A tryptophan, set in a loop just beyond a β-strand and near a helix, marks this site on the PH domain of Xenopus tropicalis Pleckstrin homology-like domain family A member 2.

The target sequence: ILKEGDLEKRSDSFLQLWKKRRCVLTADGLHLYSDARKRGKAKVLRFDSLAKLECVEWKGERVYFTLVTLGGQEIDFRCRERSRWNAEITLALV

The starting design, a 65-residue minibinder: RTIPISLRVEVGDNQVIIYYEVKKNGELRIIRLENESGKPLTEEEEEEVKDAADDFKNLIKEAKQ

Co-folded model of the target and the binder:
Amino acid sequence: ILKEGDLEKRSDSFLQLWKKRRCVLTADGLHLYSDARKRGKAKVLRFDSLAKLECVEWKGERVYFTLVTLGGQEIDFRCRERSRWNAEITLALV
Amino acid sequence: RTIPISLRVEVGDNQVIIYYEVKKNGELRIIRLENESGKPLTEEEEEEVKDAADDFKNLIKEAKQ
């Protein structure tokens, strides 16, 4: 486990609400759980299934980034800059 | 399993995408910039983009330590 904590993920609905997910970063990918207890099966975004990582600079303390899958799905996240999720995910990709 | 890494920066009415490659030492190198609007950036906007690109590069460099 390279990093564990919470990320906000944008909902797939047209309302585009942000929902908090417990996430675990490994060398193989990012594991997304439905809540902080890590109950149930994690959705795994494997790095070998990703087409790109796009980060978005934001004023203030919040950072946004997008993982794009080979199938063209865009998965949007946000976190506080101090959490360094974007940097840690970038390092795991290299 | 290298994937492209990019940074999107909003400057003025433009969104600029900075594309990076990862060097063997783990540092990011800027390989190109795209302005989505197609309009030229002002000198000030170019400096903002360069500063943001450098900040992101330094953030990754610090995370390696």

All structures and outcomes here come from a structural model and are plausible predictions, untested by experiment. Each step alters the parent sequence, meaning the best design so far, and is judged against it. Substitutions always refer to the binder.

Problem 1. The starting design has no well-defined position on the target, so its loop residue R1 has no reliable contacts. What does R1H do?

Solution. Predicted binding is essentially unchanged. The binder still finds no definite position, and the parent sequence stays as it is.

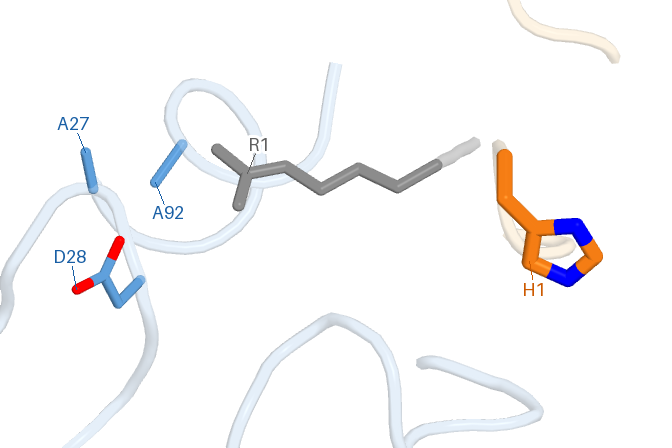
R1H with target A27, D28 and A92, showing the old side chain in gray, the new one in orange and target residues in blue. These views use one predicted model apiece and draw its polar contacts as dashes; the text counts only contacts that most of the models share.

Problem 2. Binder I3 lies in the same loop, also without reliable contacts. What about R1H + I3V?

Solution. The pair is predicted to boost binding, and both substitutions enter the parent sequence. The binder now docks: H1 hydrogen-bonds to the backbone of target F47 and L50 and rests against D48, while V3 nestles among target L50, K52 and L93. Since R1H alone changes little, the smaller valine probably matters, though it may need the histidine too.

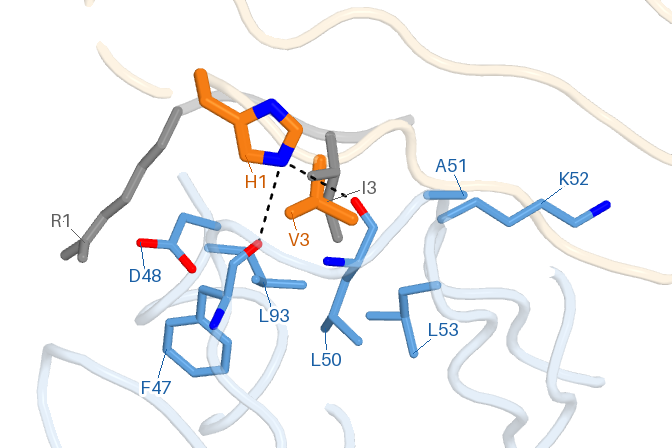
R1H + I3V with target F47, D48, L50, K52 and L93.

Problem 3. I17, on the binder's second strand, only grazes target E54. How does I17M fare?

Solution. It is expected to be a weaker binder and is dropped. Its placement becomes uncertain, which so faint a contact does not explain. The β-branched isoleucine may help support the binder's own sheet.

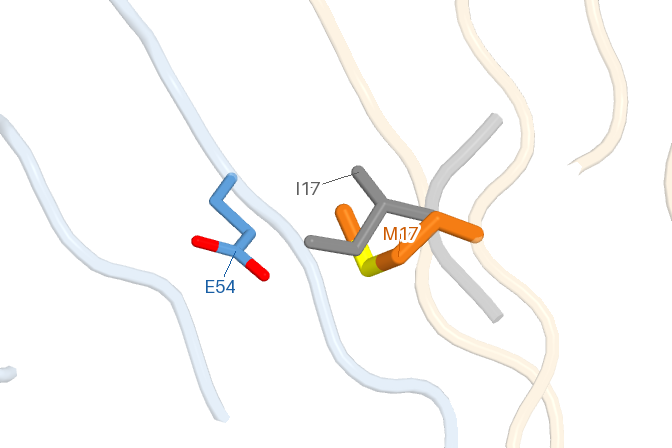
I17M beside target E54.

Problem 4. R8, on the binder's first strand, lies against target E54 and forms a salt bridge with it, while its backbone hydrogen-bonds to that of target C55 and E57. What follows from R8T?

Solution. This step is predicted to diminish binding, so R8 stays. The complex loses its defined arrangement, plausibly because a short, neutral threonine cannot replace the salt bridge.

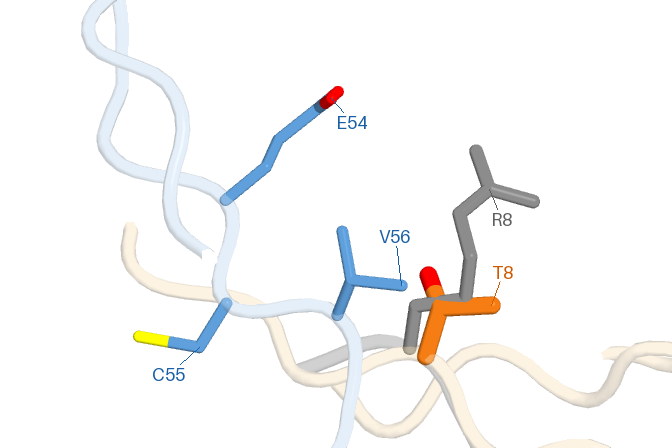
R8T with target E54, C55 and V56.

Problem 5. V22, on the binder's second strand, touches V94 just past the target helix. What does V22L do?

Solution. The variant is expected to be a stronger binder and becomes the parent sequence. L22 reaches target L93 as well as V94, suggesting that the longer side chain covers this nonpolar patch better. Elsewhere, binder I5 meets target L93, binder S6 hydrogen-bonds to target E54, and binder F56 meets target W58, although binder P4 leaves target K52.

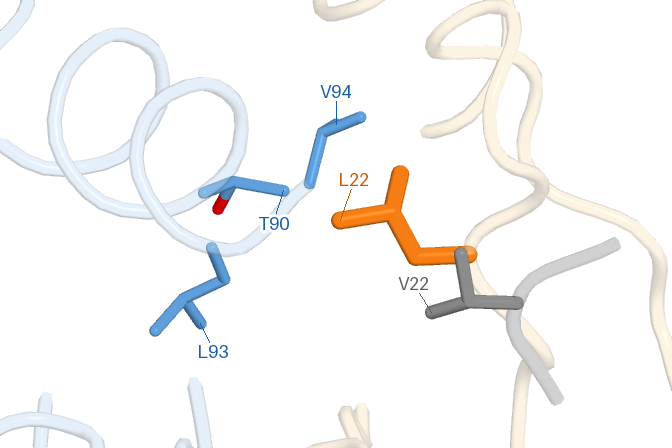
V22L with target T90, L93 and V94.

Problem 6. With L22 in place, binder R8 still pairs its charge with target E54 and its backbone with target C55 and E57. How does R8T fare in this setting?

Solution. It is predicted to diminish binding sharply and is set aside. T8 keeps the backbone hydrogen bonds but loses target E54, and among other shifts, binder S6 loses its hydrogen bond to E54 too. Backbone pairing apparently cannot make up for leaving that glutamate without these partners.

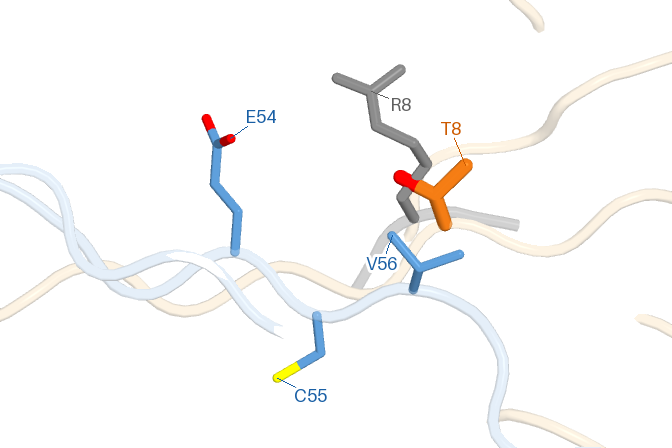
R8T shown against target E54, C55 and V56.

Problem 7. I60, on the binder's helix, sits against A87, T90 and L91 of the target helix. What is the effect of I60V?

Solution. Expected binding is about the same, and the parent sequence keeps I60. Valine touches the same residues, while binder L22 and L28 gain contact with target T90. The patch seems to tolerate a slightly smaller nonpolar group.

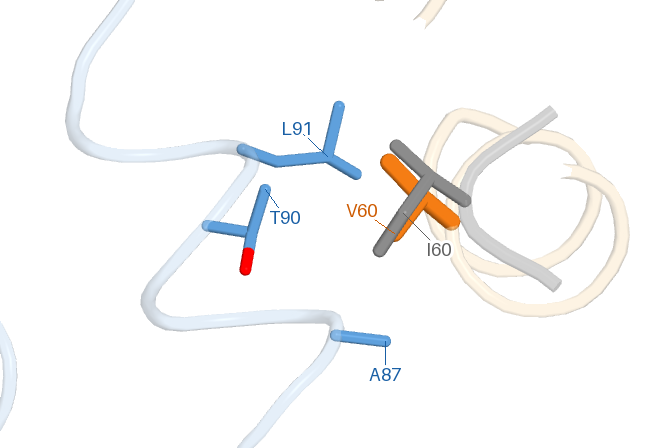
I60V with target A87, T90 and L91.

Problem 8. Binder V3 contacts target L50, K52 and L93, and A52 on the binder's helix touches target E57. What does V3I + A52L do?

Solution. The result is expected to be a much weaker binder, and neither substitution is kept. No dependable docking remains. Both side chains grow and either could crowd the interface, but this step cannot separate their effects.

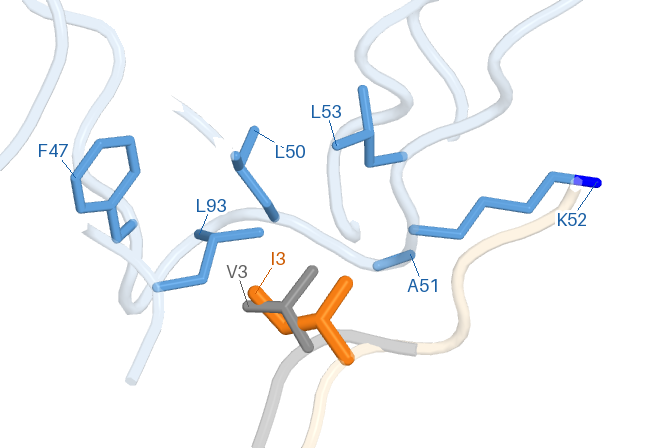
V3I with target F47, L50, K52, L53 and L93.

Problem 9. Binder R8 engages target E54 through its side chain and target C55 and E57 through its backbone. What happens with R8Y?

Solution. R8Y is predicted to diminish binding greatly and is discarded. The binder no longer settles in one place. Tyrosine is large but, like threonine, uncharged, so size alone seems a poor replacement for arginine's flexible, positive side chain.

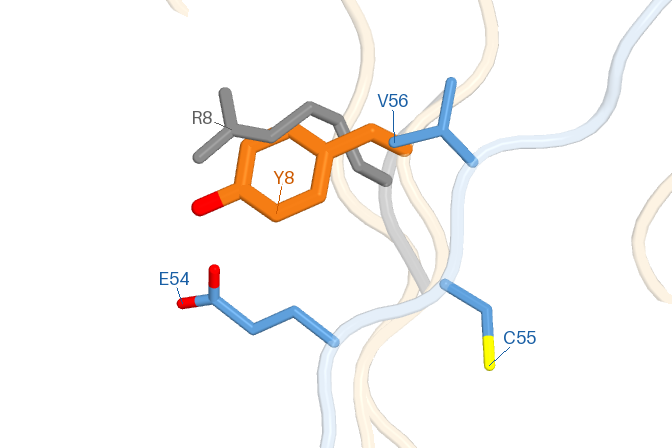
R8Y with target E54, C55 and V56.

Problem 10. A63, on the binder's helix, just brushes target R84, A87 and L91. How does A63V fare?

Solution. Valine is predicted to boost binding and joins the parent sequence. It makes fuller contact with the same residues, its extra methyl groups probably filling space that alanine leaves open.

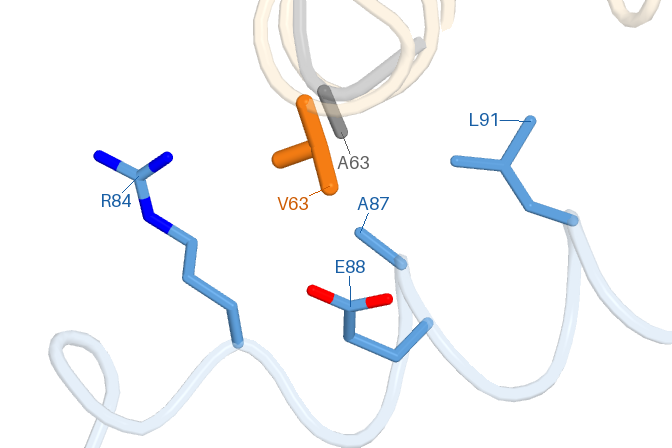
A63V with target R84, A87, E88 and L91.

Problem 11. On the binder's first strand, S6 pairs with the backbone of target L53 and C55 and hydrogen-bonds to E54, while V9 touches target E57. What does S6Y + V9R do?

Solution. This variant is expected to be a far weaker binder and is not carried forward. It has no reliable placement. Tyrosine may crowd the paired strands, or arginine may fit poorly despite the nearby glutamate; neither can be singled out.

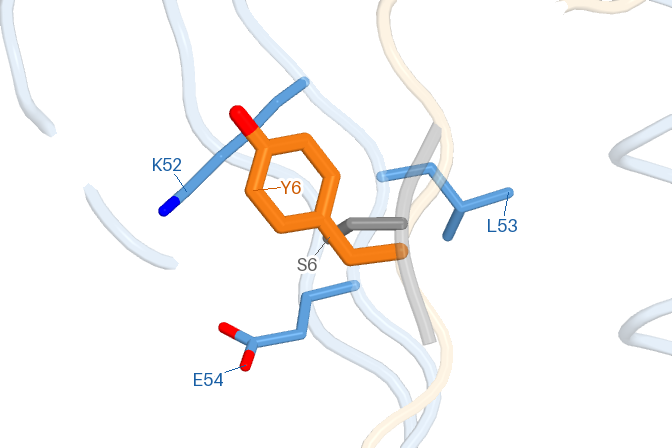
S6Y with target K52, L53 and E54.

Problem 12. S6K alone replaces the serine that bonds to target L53, E54 and C55. What is the outcome?

Solution. Lysine is predicted to diminish binding severely, so S6 remains. Docking becomes uncertain even though the new charge complements target E54. The position may require a small side chain, which would also fit the previous step, and target K52 may repel a lysine.

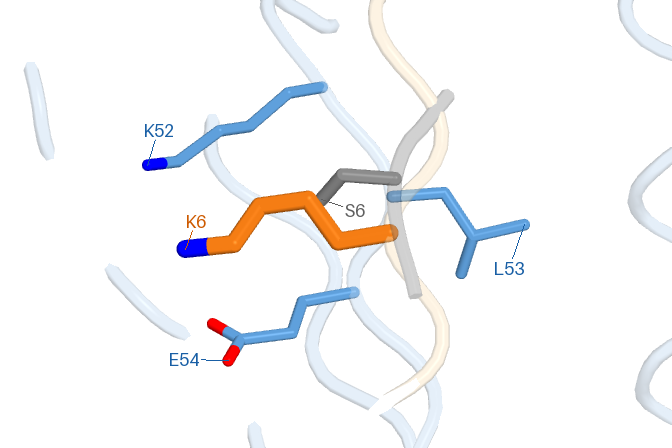
S6K with target K52, L53 and E54.

Problem 13. Binder I60 faces target A87, T90 and L91. What follows from I60N?

Solution. A much weaker binder is expected, and I60 stays. The model cannot place the variant with confidence. Since valine is tolerated here, the likely trouble is a polar amide buried against a mostly nonpolar surface.

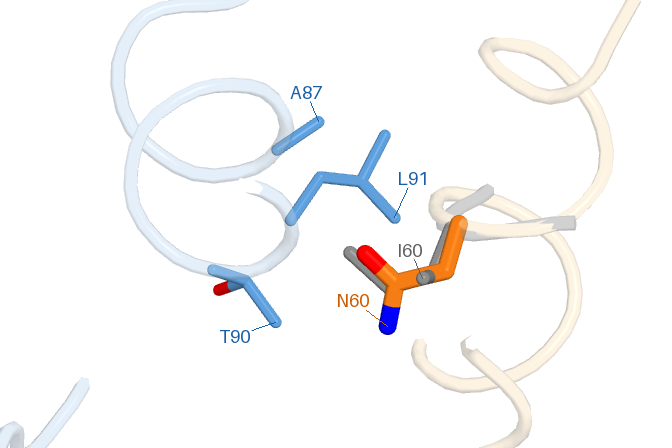
I60N with target A87, T90 and L91.

Problem 14. I5, on the binder's first strand, leans on target L93. What does I5D do?

Solution. It is predicted to diminish binding by a wide margin and is dropped. No clear binding mode survives. Aspartate is costly to bury beside leucine and is a poor strand former, and either property could be responsible.

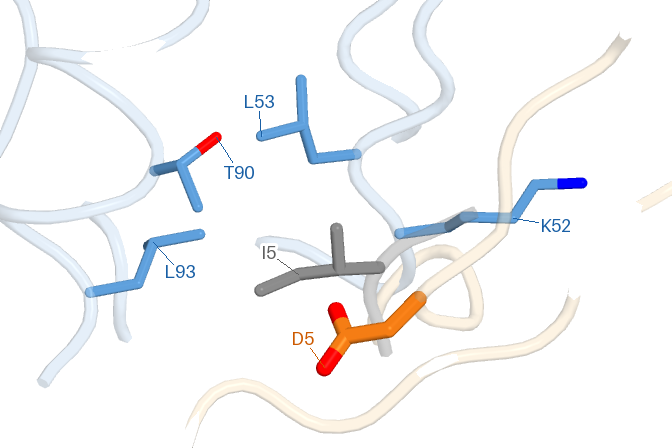
I5D, overlaid on the parent's pose, with target K52, L53, T90 and L93.

Problem 15. L7, further along that binder strand, lies against target C55 and V56. How does L7G fare?

Solution. The variant is expected to be a much weaker binder, so L7 is retained. G7 scarcely reaches target C55. Binder E48 loses its salt bridge to target K59, and binder A52 and L59 part from target E57 and W58, respectively. Leucine probably both fills the interface and braces the binder's helix against this loop.

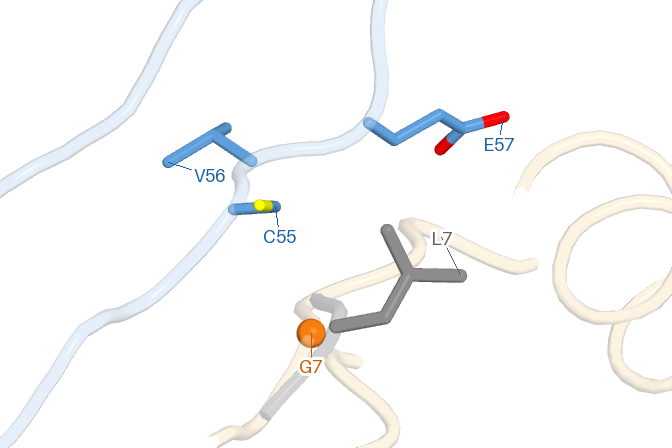
L7G with target C55, V56 and E57.

Problem 16. P4, early in the binder's first strand, makes a backbone hydrogen bond with target L53. What is the effect of P4S?

Solution. P4S is predicted to boost binding and is added to the parent sequence. S4 pairs with the backbone of target A51 as well as L53 and touches K52, though the salt bridge from binder E48 to target K59 is lost. Serine has the backbone NH that proline lacks, which likely lets the strand pairing extend.

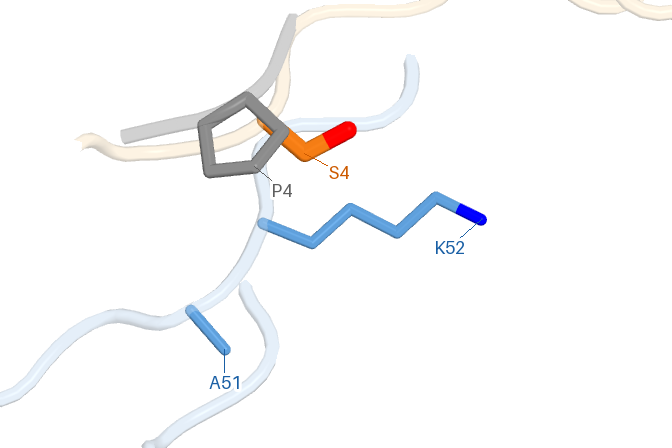
P4S with target A51 and K52.

Problem 17. K64, near the end of the binder's helix, rests on target L91. What does K64T do?

Solution. This design is expected to be a far weaker binder, and K64 stays. T64 still touches target L91, so the local contacts do not explain the result. Farther away, binder H1 leaves target L70, binder S6 loses its hydrogen bond to target E54, and binder L7 leaves target V56. Threonine, a poorer helix former, may shift how the binder sits.

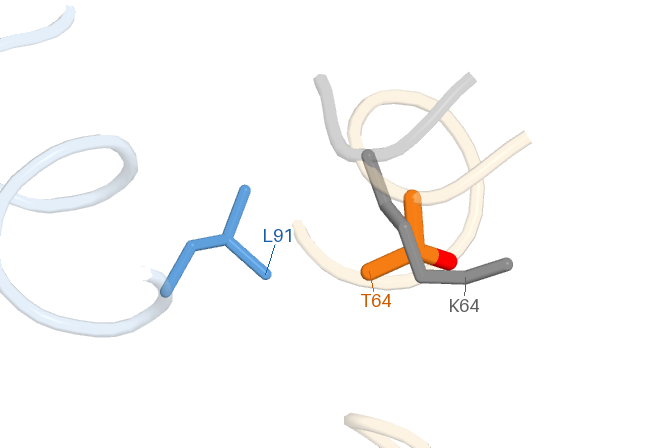
K64T beside target L91.

Problem 18. Binder V63 now contacts target R84, A87, E88 and L91. How does V63Y fare?

Solution. Tyrosine is predicted to diminish binding and is not kept. It holds those contacts and adds a hydrogen bond to target E88, while binder L7 gains target E57, but binder L59 loses target A87. The ring may wedge the helices apart, making valine a better fit than either alanine or tyrosine.

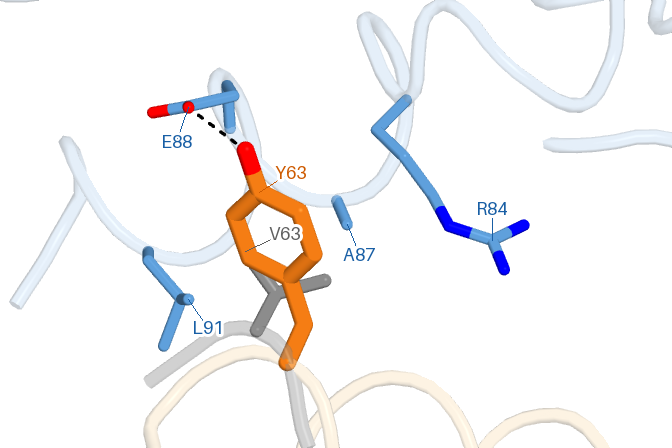
V63Y with target R84, A87, E88 and L91.

The best design overall carries R1H + I3V + P4S + V22L + A63V. It has a confidently modelled interface and is expected to be a much stronger binder than the starting design.

Its sequence: HTVSISLRVEVGDNQVIIYYELKKNGELRIIRLENESGKPLTEEEEEEVKDAADDFKNLIKEVKQ

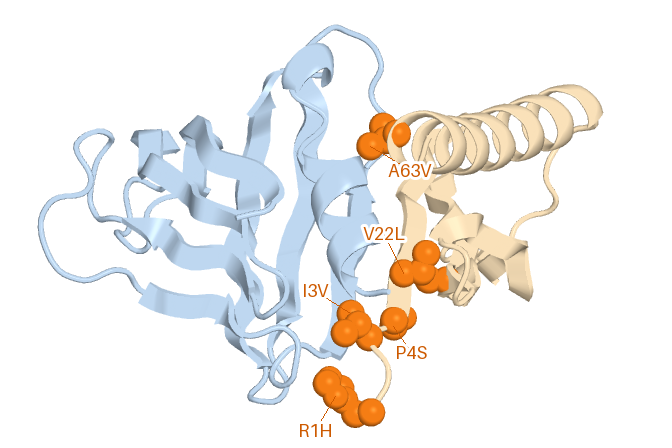
The final complex, with the target in pale blue, the binder in pale orange and the side chains that differ from the start as orange spheres.

For this target, the predictions favor a binder strand whose backbone pairs with the target from A51 to E57. Along that strand they favor a free backbone NH at position 4, substantial nonpolar side chains at 5 and 7, and a small serine at 6 with arginine at 8, both engaging target E54. Just before it, binder H1 and V3 together hold the region around target L50.

Against the target helix, the predictions favor aliphatic side chains of matched size: leucine at binder position 22 for target L93 and V94, isoleucine or valine at 60 for target A87, T90 and L91, and valine at 63. Lysine is preferred to threonine at binder position 64, and isoleucine to methionine at 17. The changes they disfavor in the binder are polar or charged groups at 5 and 60, glycine at 7, loss of the charge at 8, long side chains at 6, an aromatic ring at 63, and enlarging 3 and 52 together.